The surface covered by this nanobody, on a glycosyltransferase from a Bdellovibrionales bacterium, comprised one face of a helix, a neighboring strand and nearby loops. It offered charged side chains, nonpolar patches and exposed backbone. All structures and outcomes here were computed, and no affinity was measured.

Target sequence: MEPRLAGLDGIFVIHCKTGYEDRARSIEKQLAALPAGFEYVLDKDANELSAADKAWISPELSPGTQSVLCKHRLAHQMAYERGYQRCLILEDDVLLSRDFSLQLVSVLEESRTLGEDHTIFLSSACHMYTPRSRLRKGTQLYEHEASRAADSYILTHTASERRLAWFETHQANWPIDHLFNHMDPEIGLKFLWLGDPIVEQGSENGTFTSWVEGNPPPWLTAAKWKAEKFYKKHILRNLK

Starting nanobody: EVQLVESGGGLVQAGGSLRLSCVASGITFSSNSMAWYRQPPGNERDWVATIPSYGTYYADSVKGRFTVSRDNAKNTLYLQMNSLEPEDTATYYCWDSGRNIWGQGTLVTVSS

Predicted starting complex, target first:
């Protein structure tokens, strides 16, 4: 009779309090009818970082990146202190699939068969897909050598514990998703990707691919993005 | 200890109004998504309304008739129910969805 999703202990939404109310309204609308509810992670906006926070983070990272790192660390602390076995971390600008709750329950069921030494990335990120040749009927989760985007992931109790211990002895020198790539192999955590993503980022036509560094005109950015999406999703994925 | 206590339920004629309250103790609301659910006699709990930090959201069956609000200074959640119908008869529960904490419920009976 409880309205919680089976196998999920909580949802944390990473949110910047000032200037981002439209993002909050979007994610609130998407989560309102889910039988899981959520809690914002509001502390640690860029102007709220303590001296200890800044000492943990490389000073060469932008204030926004520093804030995101601290908010994700705080979400880990909250999950760990509450004893959550599995929780969902979302950034406030994600778009959830129409059938998100049903799909998430299925993912959580598979996650439990695979132990606790992993995190699960739910977003296609910048068109990052498991090659079609690896996809198997009845399997949703695939191990990879890197994270995806940190805009949506399932955090296990084991992952929260090990990451928090690592944070106590290491400085954060990279944005959060790159930090996972450097940290997680050292602490025995696997990267699992959902083969058919159920989350997308909210900015569609201005997104660069991960290997493009320049700032081209907006119309060229959108055209390149669409061409690359078509190539990666429909051509490259099928050749692998 | 965290507790949620609902009040304001009772018997009302169809077309009438009621205002439910839910008072929280042991927590501060401001970051939490709060919700109202209802359980009709012999049925499952149904979602009614959700109030996170910025917006309000309603089930289709209550849109335009019910209004959820909160007073964070008083740690109180409200549900204003107007144009009540017999189908609104249920036990109404408040829920702190972030911490998964339920109140004990308050019964609303709408007579025809």

Numbering runs sequentially along each chain, without an antibody scheme. Each design made substitutions in the template, the best nanobody so far, and was compared with it.

## Design 1

Substituting Y to K at position 57 in CDR2 was predicted to impair binding severely. The tyrosine had hydrogen-bonded to target E28 and lain against E28, K29 and A32. No reliable binding geometry emerged for the variant, but lysine may have suffered from lacking a ring and bringing positive charge near target K29.

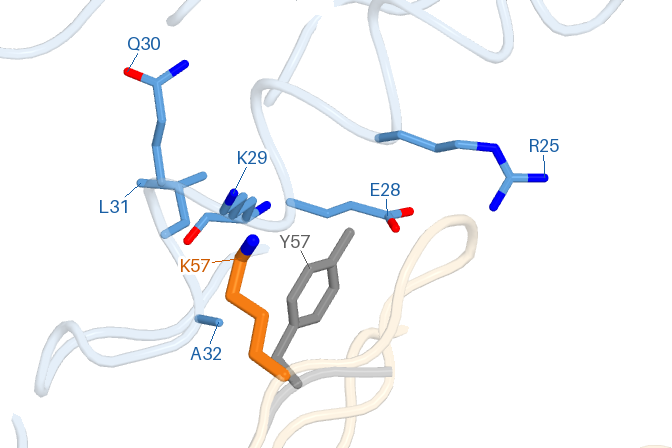
Y to K at position 57, overlaid on the template's pose near target E28, K29 and A32, with the old side chain gray, the new orange and target residues blue. Only one of the repeated predictions is pictured each time, with dashes for its possible hydrogen bonds; the text goes by what most predictions agree on, which may be fewer bonds.

## Design 2

With N to T at position 32, G to Y at 55 and N to L at 100, predicted affinity was lower. In the template, the G55 backbone had bonded to target E28, N100 had bonded to target E2, and N32 had only grazed the surface. The variant could not be placed with confidence, leaving the cause unresolved.

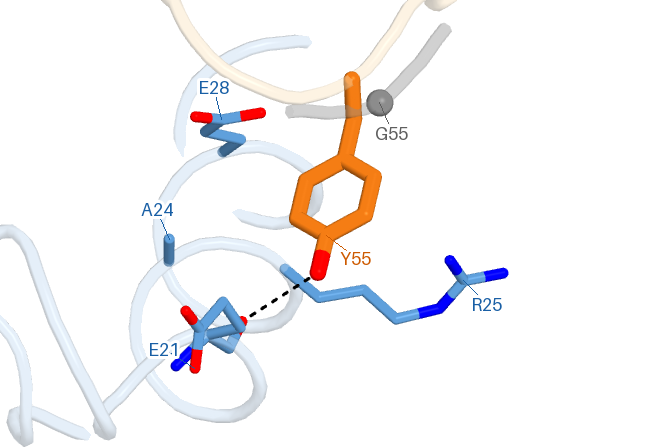
G to Y at position 55, near target R25 and E28.

## Design 3

Two CDR3 substitutions, W to F at position 95 and S to W at 97, gave an expected weaker binder. W95 had covered target P3, A36 and G37, while S97 had bonded to the backbone of target F38. The new pose was uncertain, although tryptophan was plausibly too bulky so near the target's main chain.

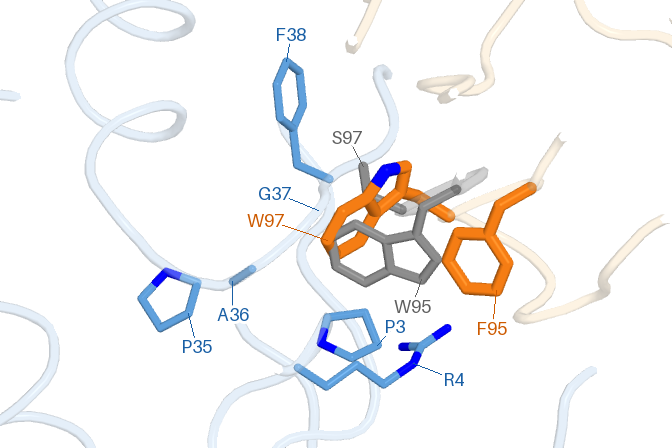
W to F at position 95 and S to W at 97, near target P3, A36, G37 and F38.

## Design 4

Predicted affinity was essentially unchanged by S to V at position 53 and Y to V at 54. V53 preserved the serine's contacts. V54 stayed against the target helix but gave up the tyrosine's contacts with target H15, E21 and Y40, suggesting that these were dispensable or compensated. The starting design remained the template.

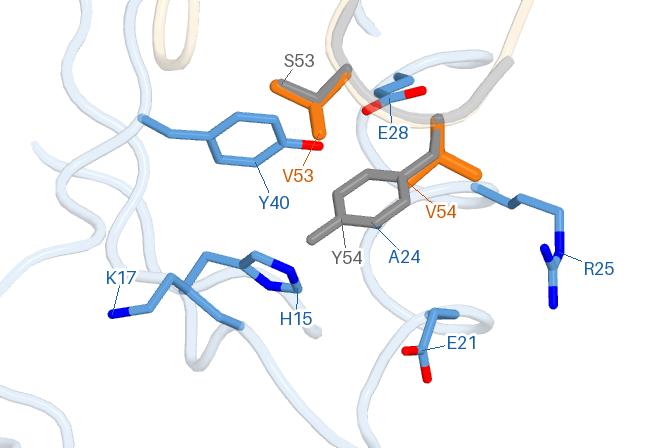
S to V at position 53 and Y to V at 54, near target A24, E28 and Y40.

## Design 5

Combining P to M at position 52 with G to T at 55 was predicted to improve binding greatly. Methionine retained the packing against target E28 and F38 and also reached A32. Threonine kept the backbone bond to target E28 and added another through its hydroxyl. Elsewhere, binder S33 gained a bond to the target F38 backbone, while binder Y54 left target H15 and Y40.

A flexible nonpolar chain and a small hydrogen-bond donor apparently suited this helix face, though their contributions could not be separated. This design became the template.

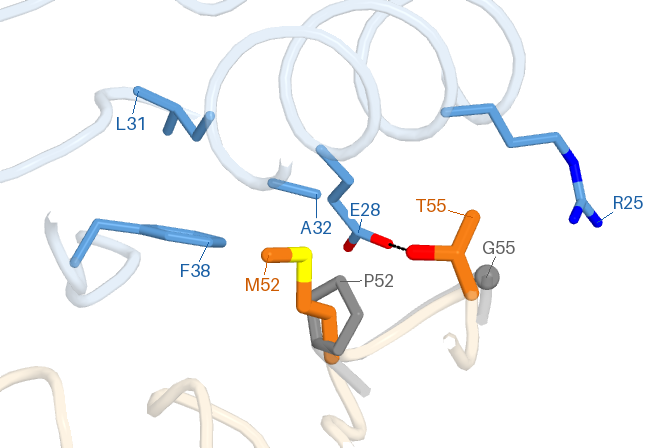
P to M at position 52 and G to T at 55, near target E28, A32 and F38.

## Design 6

After S to P at position 53, predicted affinity was higher. Proline, lacking an amide hydrogen, lost the backbone bond to target E28 but still rested on Y40. Binder S31, M52 and Y54 gained packing against target L42, L31 and Y40, respectively. Stiffening CDR2 may have seated it better, and the proline was carried forward.

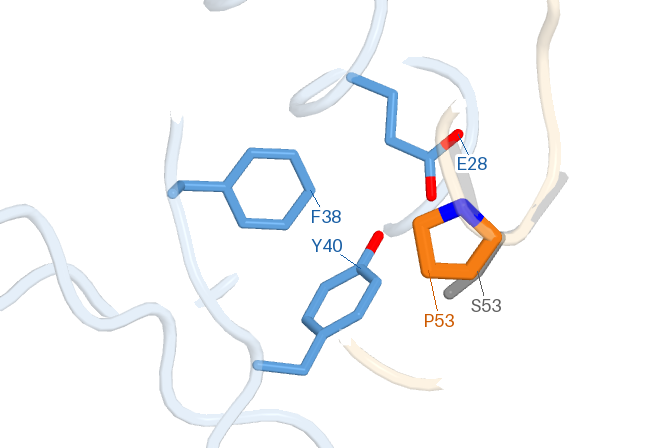
S to P at position 53, near target E28 and Y40.

## Design 7

The substitution Y to H at position 57 made no appreciable difference to predicted binding. By now the tyrosine packed only against target A32, and histidine did likewise. Either ring seemed adequate for that small patch, and the template kept tyrosine.

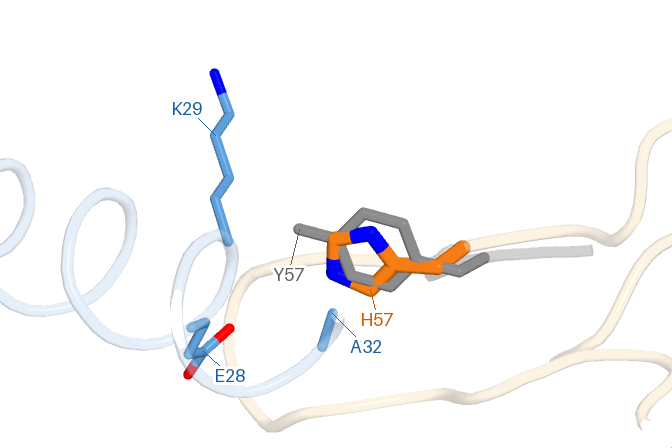
Y to H at position 57, beside target A32.

## Design 8

A design carrying T to E at position 55 and S to F at 97 was expected to be a much weaker binder. T55 had bonded to target E28, and S97 to the target G37 backbone. With no dependable pose, the explanation remained conjecture: glutamate could have repelled E28, and phenylalanine could have crowded the target loop.

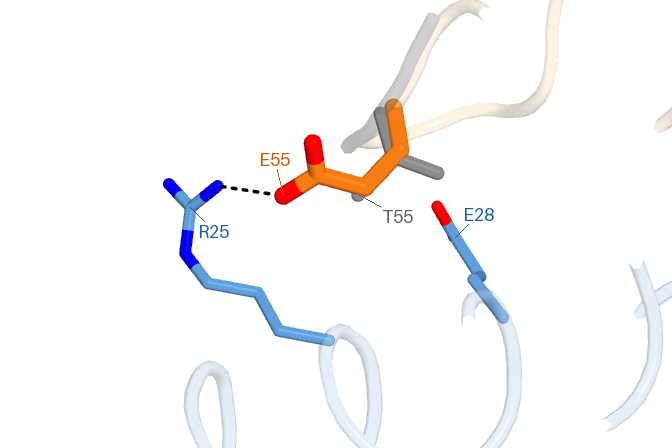
T to E at position 55, near target R25 and E28.

## Design 9

Predicted affinity fell with S to Y at position 31 in CDR1 and Y to F at 57. Position 31 still paired with the target Y40 backbone and touched L42, and position 57 still met target A32. Binder R99 lost its packing on target R82, while binder S97 gained a bond to target R4. These small shifts did not clearly explain the decline.

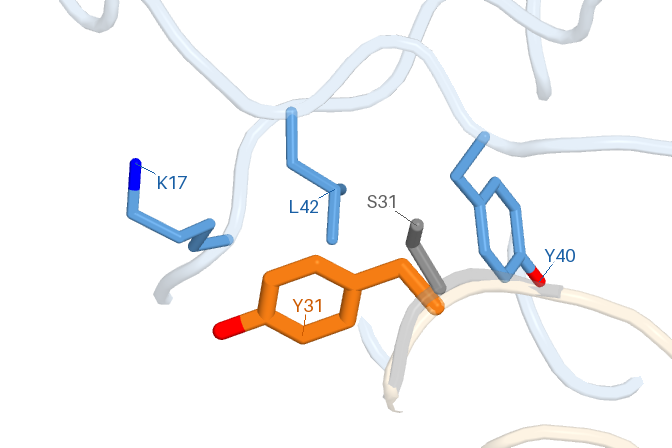
S to Y at position 31, near target Y40 and L42.

## Design 10

Together, S to E at position 31, S to G at 97 and N to T at 100 produced an expected stronger binder. E31 kept the serine's contacts. The backbone pairing at 97 moved from target G37 to F38, and position 100 left target R4 to graze D9. Binder W95 regained packing on target G37, and binder Y54 and G98 bonded to target R25 and Y84, although binder R99 lost its salt bridge to target E39.

Glycine may have let CDR3 settle against the target backbone, but no substitution was tested alone. All three entered the template.

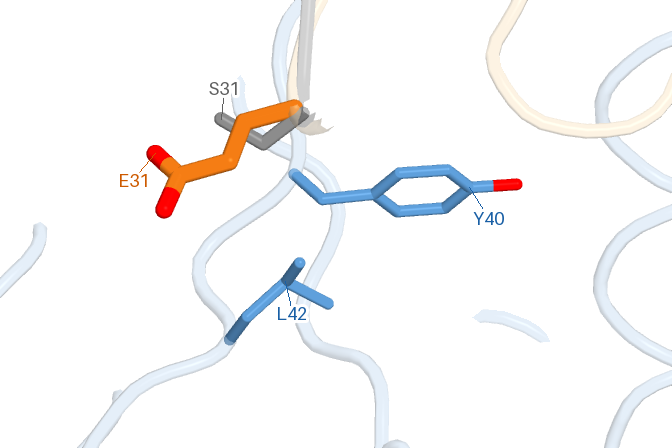
S to E at position 31, near target Y40 and L42.

## Design 11

Substituting N to Y at position 32, M to Y at 52 and R to Q at 99 lowered predicted affinity sharply. Yet Y32 added hydrogen bonds to target E39 and R82, Y52 added one to the target A32 backbone, and Q99 removed a like charge beside R82. Binder G98 lost its bond to target Y84. The contacts did not account for so large a decline.

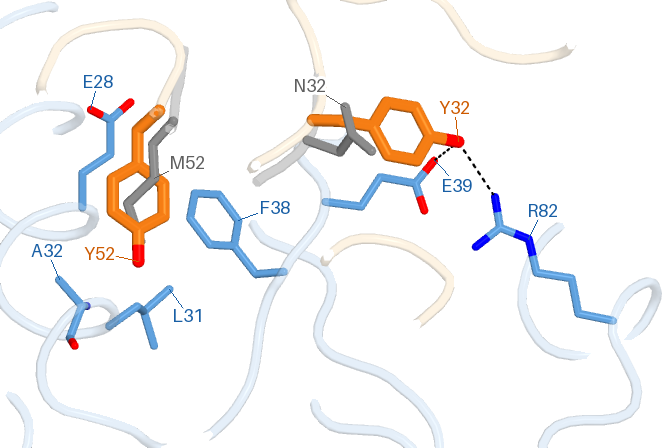
N to Y at position 32 and M to Y at 52, near target A32, E39 and R82.

## Design 12

On its own, S to I at position 33 was predicted to impair binding. Serine had bonded to the target F38 backbone through both main chain and hydroxyl. Isoleucine packed against G37 and F38 but made neither bond, and the link from binder G98 to target Y84 also disappeared. Nonpolar bulk seemed a poor exchange for pairing with exposed backbone.

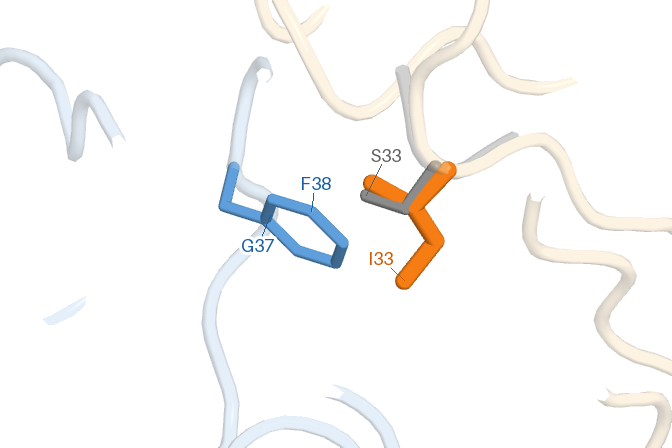
S to I at position 33, near target G37 and F38.

## Design 13

The combination of S to Y at position 33, P to R at 53 and Y to M at 54 was expected to bind more weakly. Like isoleucine, Y33 forfeited both bonds to target F38. R53 bonded to target K17 and E28, while M54 lost the packing on target Y40 and the bond to R25. Binder E31 also lost its pairing with Y40, and binder G98 switched from target Y84 to F38. Disrupted CDR1 pairing may have outweighed the additions.

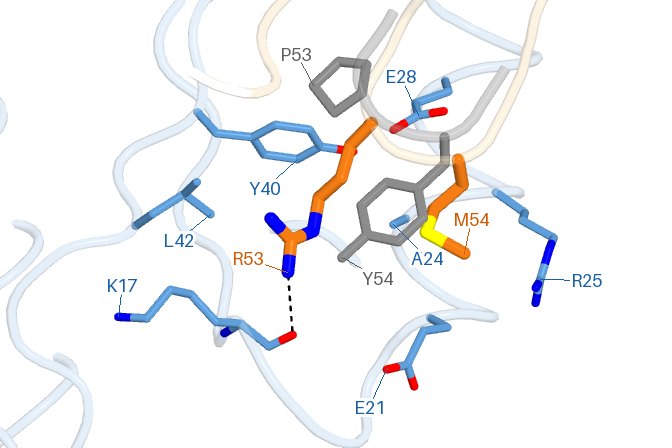
P to R at position 53 and Y to M at 54, near target K17, E28 and Y40.

## Design 14

With G to A at position 98, predicted affinity held about level. The backbone bond to target Y84 gave way to packing against target E39, so losing that bond probably did not by itself explain earlier declines. Glycine stayed in the template.

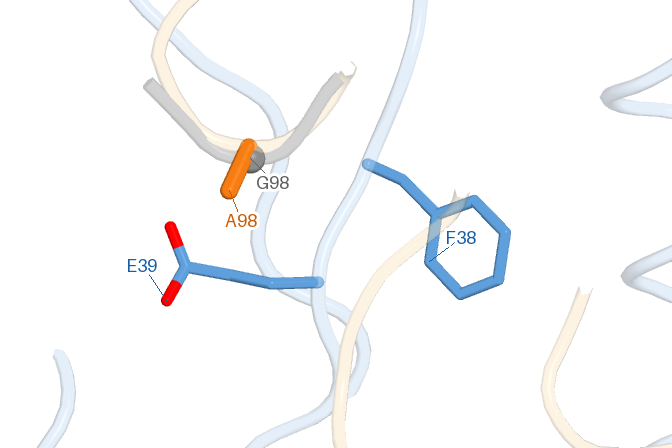
G to A at position 98, near target F38 and E39.

## Design 15

A single substitution, G to W at position 97, made the predicted affinity far lower. Tryptophan spread over target P3, P35, A36 and G37, but the backbone pairing with F38 vanished. Binder S33, Y54 and W95 lost contacts with target F38, R25 and G37, respectively. The ring apparently hindered close approach, consistent with both earlier designs bearing an aromatic residue here.

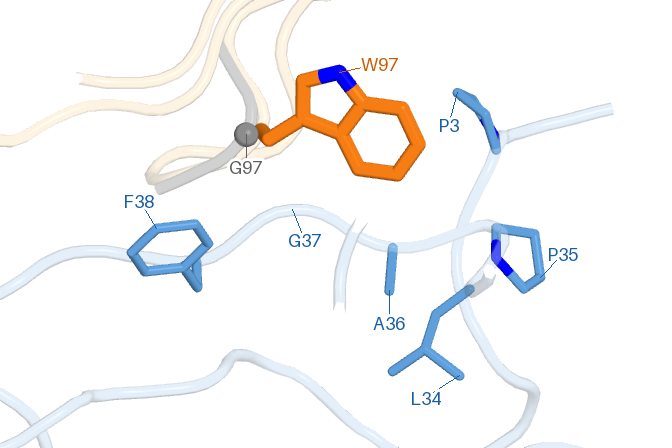
G to W at position 97, near target P35, A36, G37 and F38.

## Design 16

Predicted binding was greatly impaired by S to Y at position 30, M to I at 52 and R to K at 99. S30 had made no steady contact, M52 had spanned target E28, A32 and F38, and R99 had leaned on target R82. Isoleucine may have lacked methionine's reach, but the pose was too uncertain to assign a cause.

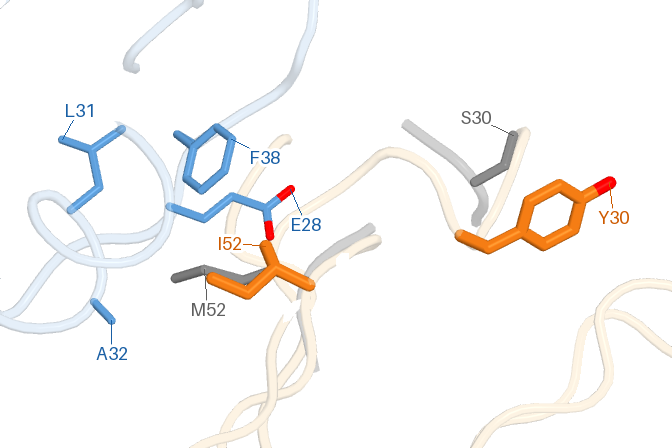
S to Y at position 30 and M to I at 52, with target E28, A32 and F38.

## Design 17

Introducing M to V at position 52, Y to P at 54 and T to S at 55 yielded an expected much weaker binder. All three original residues had contacted target E28. No trustworthy pose was found, but valine would shorten the reach at 52, and proline could not donate a backbone hydrogen bond at 54.

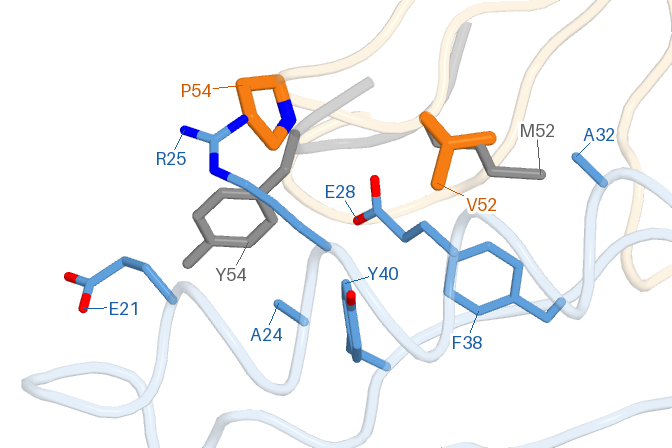
M to V at position 52 and Y to P at 54, overlaid on the template's pose near target R25, E28 and F38.

## What the predictions favored

Design 10 was the best overall, with a confidently modelled interface and far higher predicted affinity than the start. It carried the substituted residues E31, M52, P53, T55, G97 and T100.

Final nanobody: EVQLVESGGGLVQAGGSLRLSCVASGITFSENSMAWYRQPPGNERDWVATIMPYTTYYADSVKGRFTVSRDNAKNTLYLQMNSLEPEDTATYYCWDGGRTIWGQGTLVTVSS

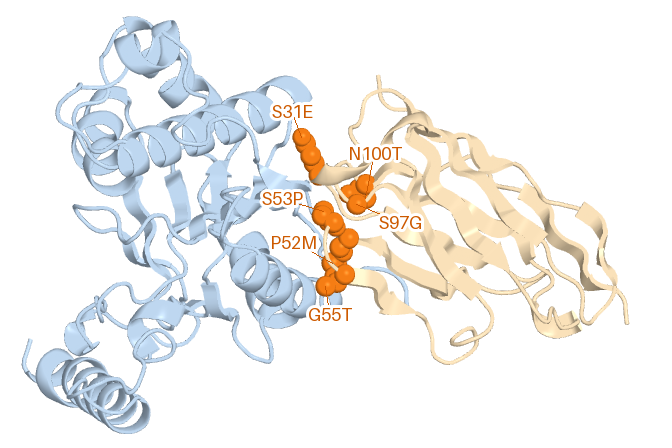
The final complex, with the target pale blue, the binder pale orange and side chains that differ from the start as orange spheres.

Along target F38 to Y40, the predictions favored backbone pairing through binder positions 31, 33 and 97, with a small hydroxyl side chain at 33 and minimal bulk at 97. Beside these, binder W95 covered target A36 and G37.

Against the helix, they favored flexible, nonpolar methionine at 52 together with threonine at 55, backbone bonding from 54 to target E28, and rigid proline at 53. Position 57 accepted tyrosine or histidine, and 98 glycine or alanine.

The clearest things to avoid were bulk at 33 or 97 and lysine at 57. Glutamate at 55 and replacements for methionine at 52 also fared poorly, though only alongside other substitutions. Added side-chain contacts did not reliably raise predicted affinity, especially when backbone pairing was lost.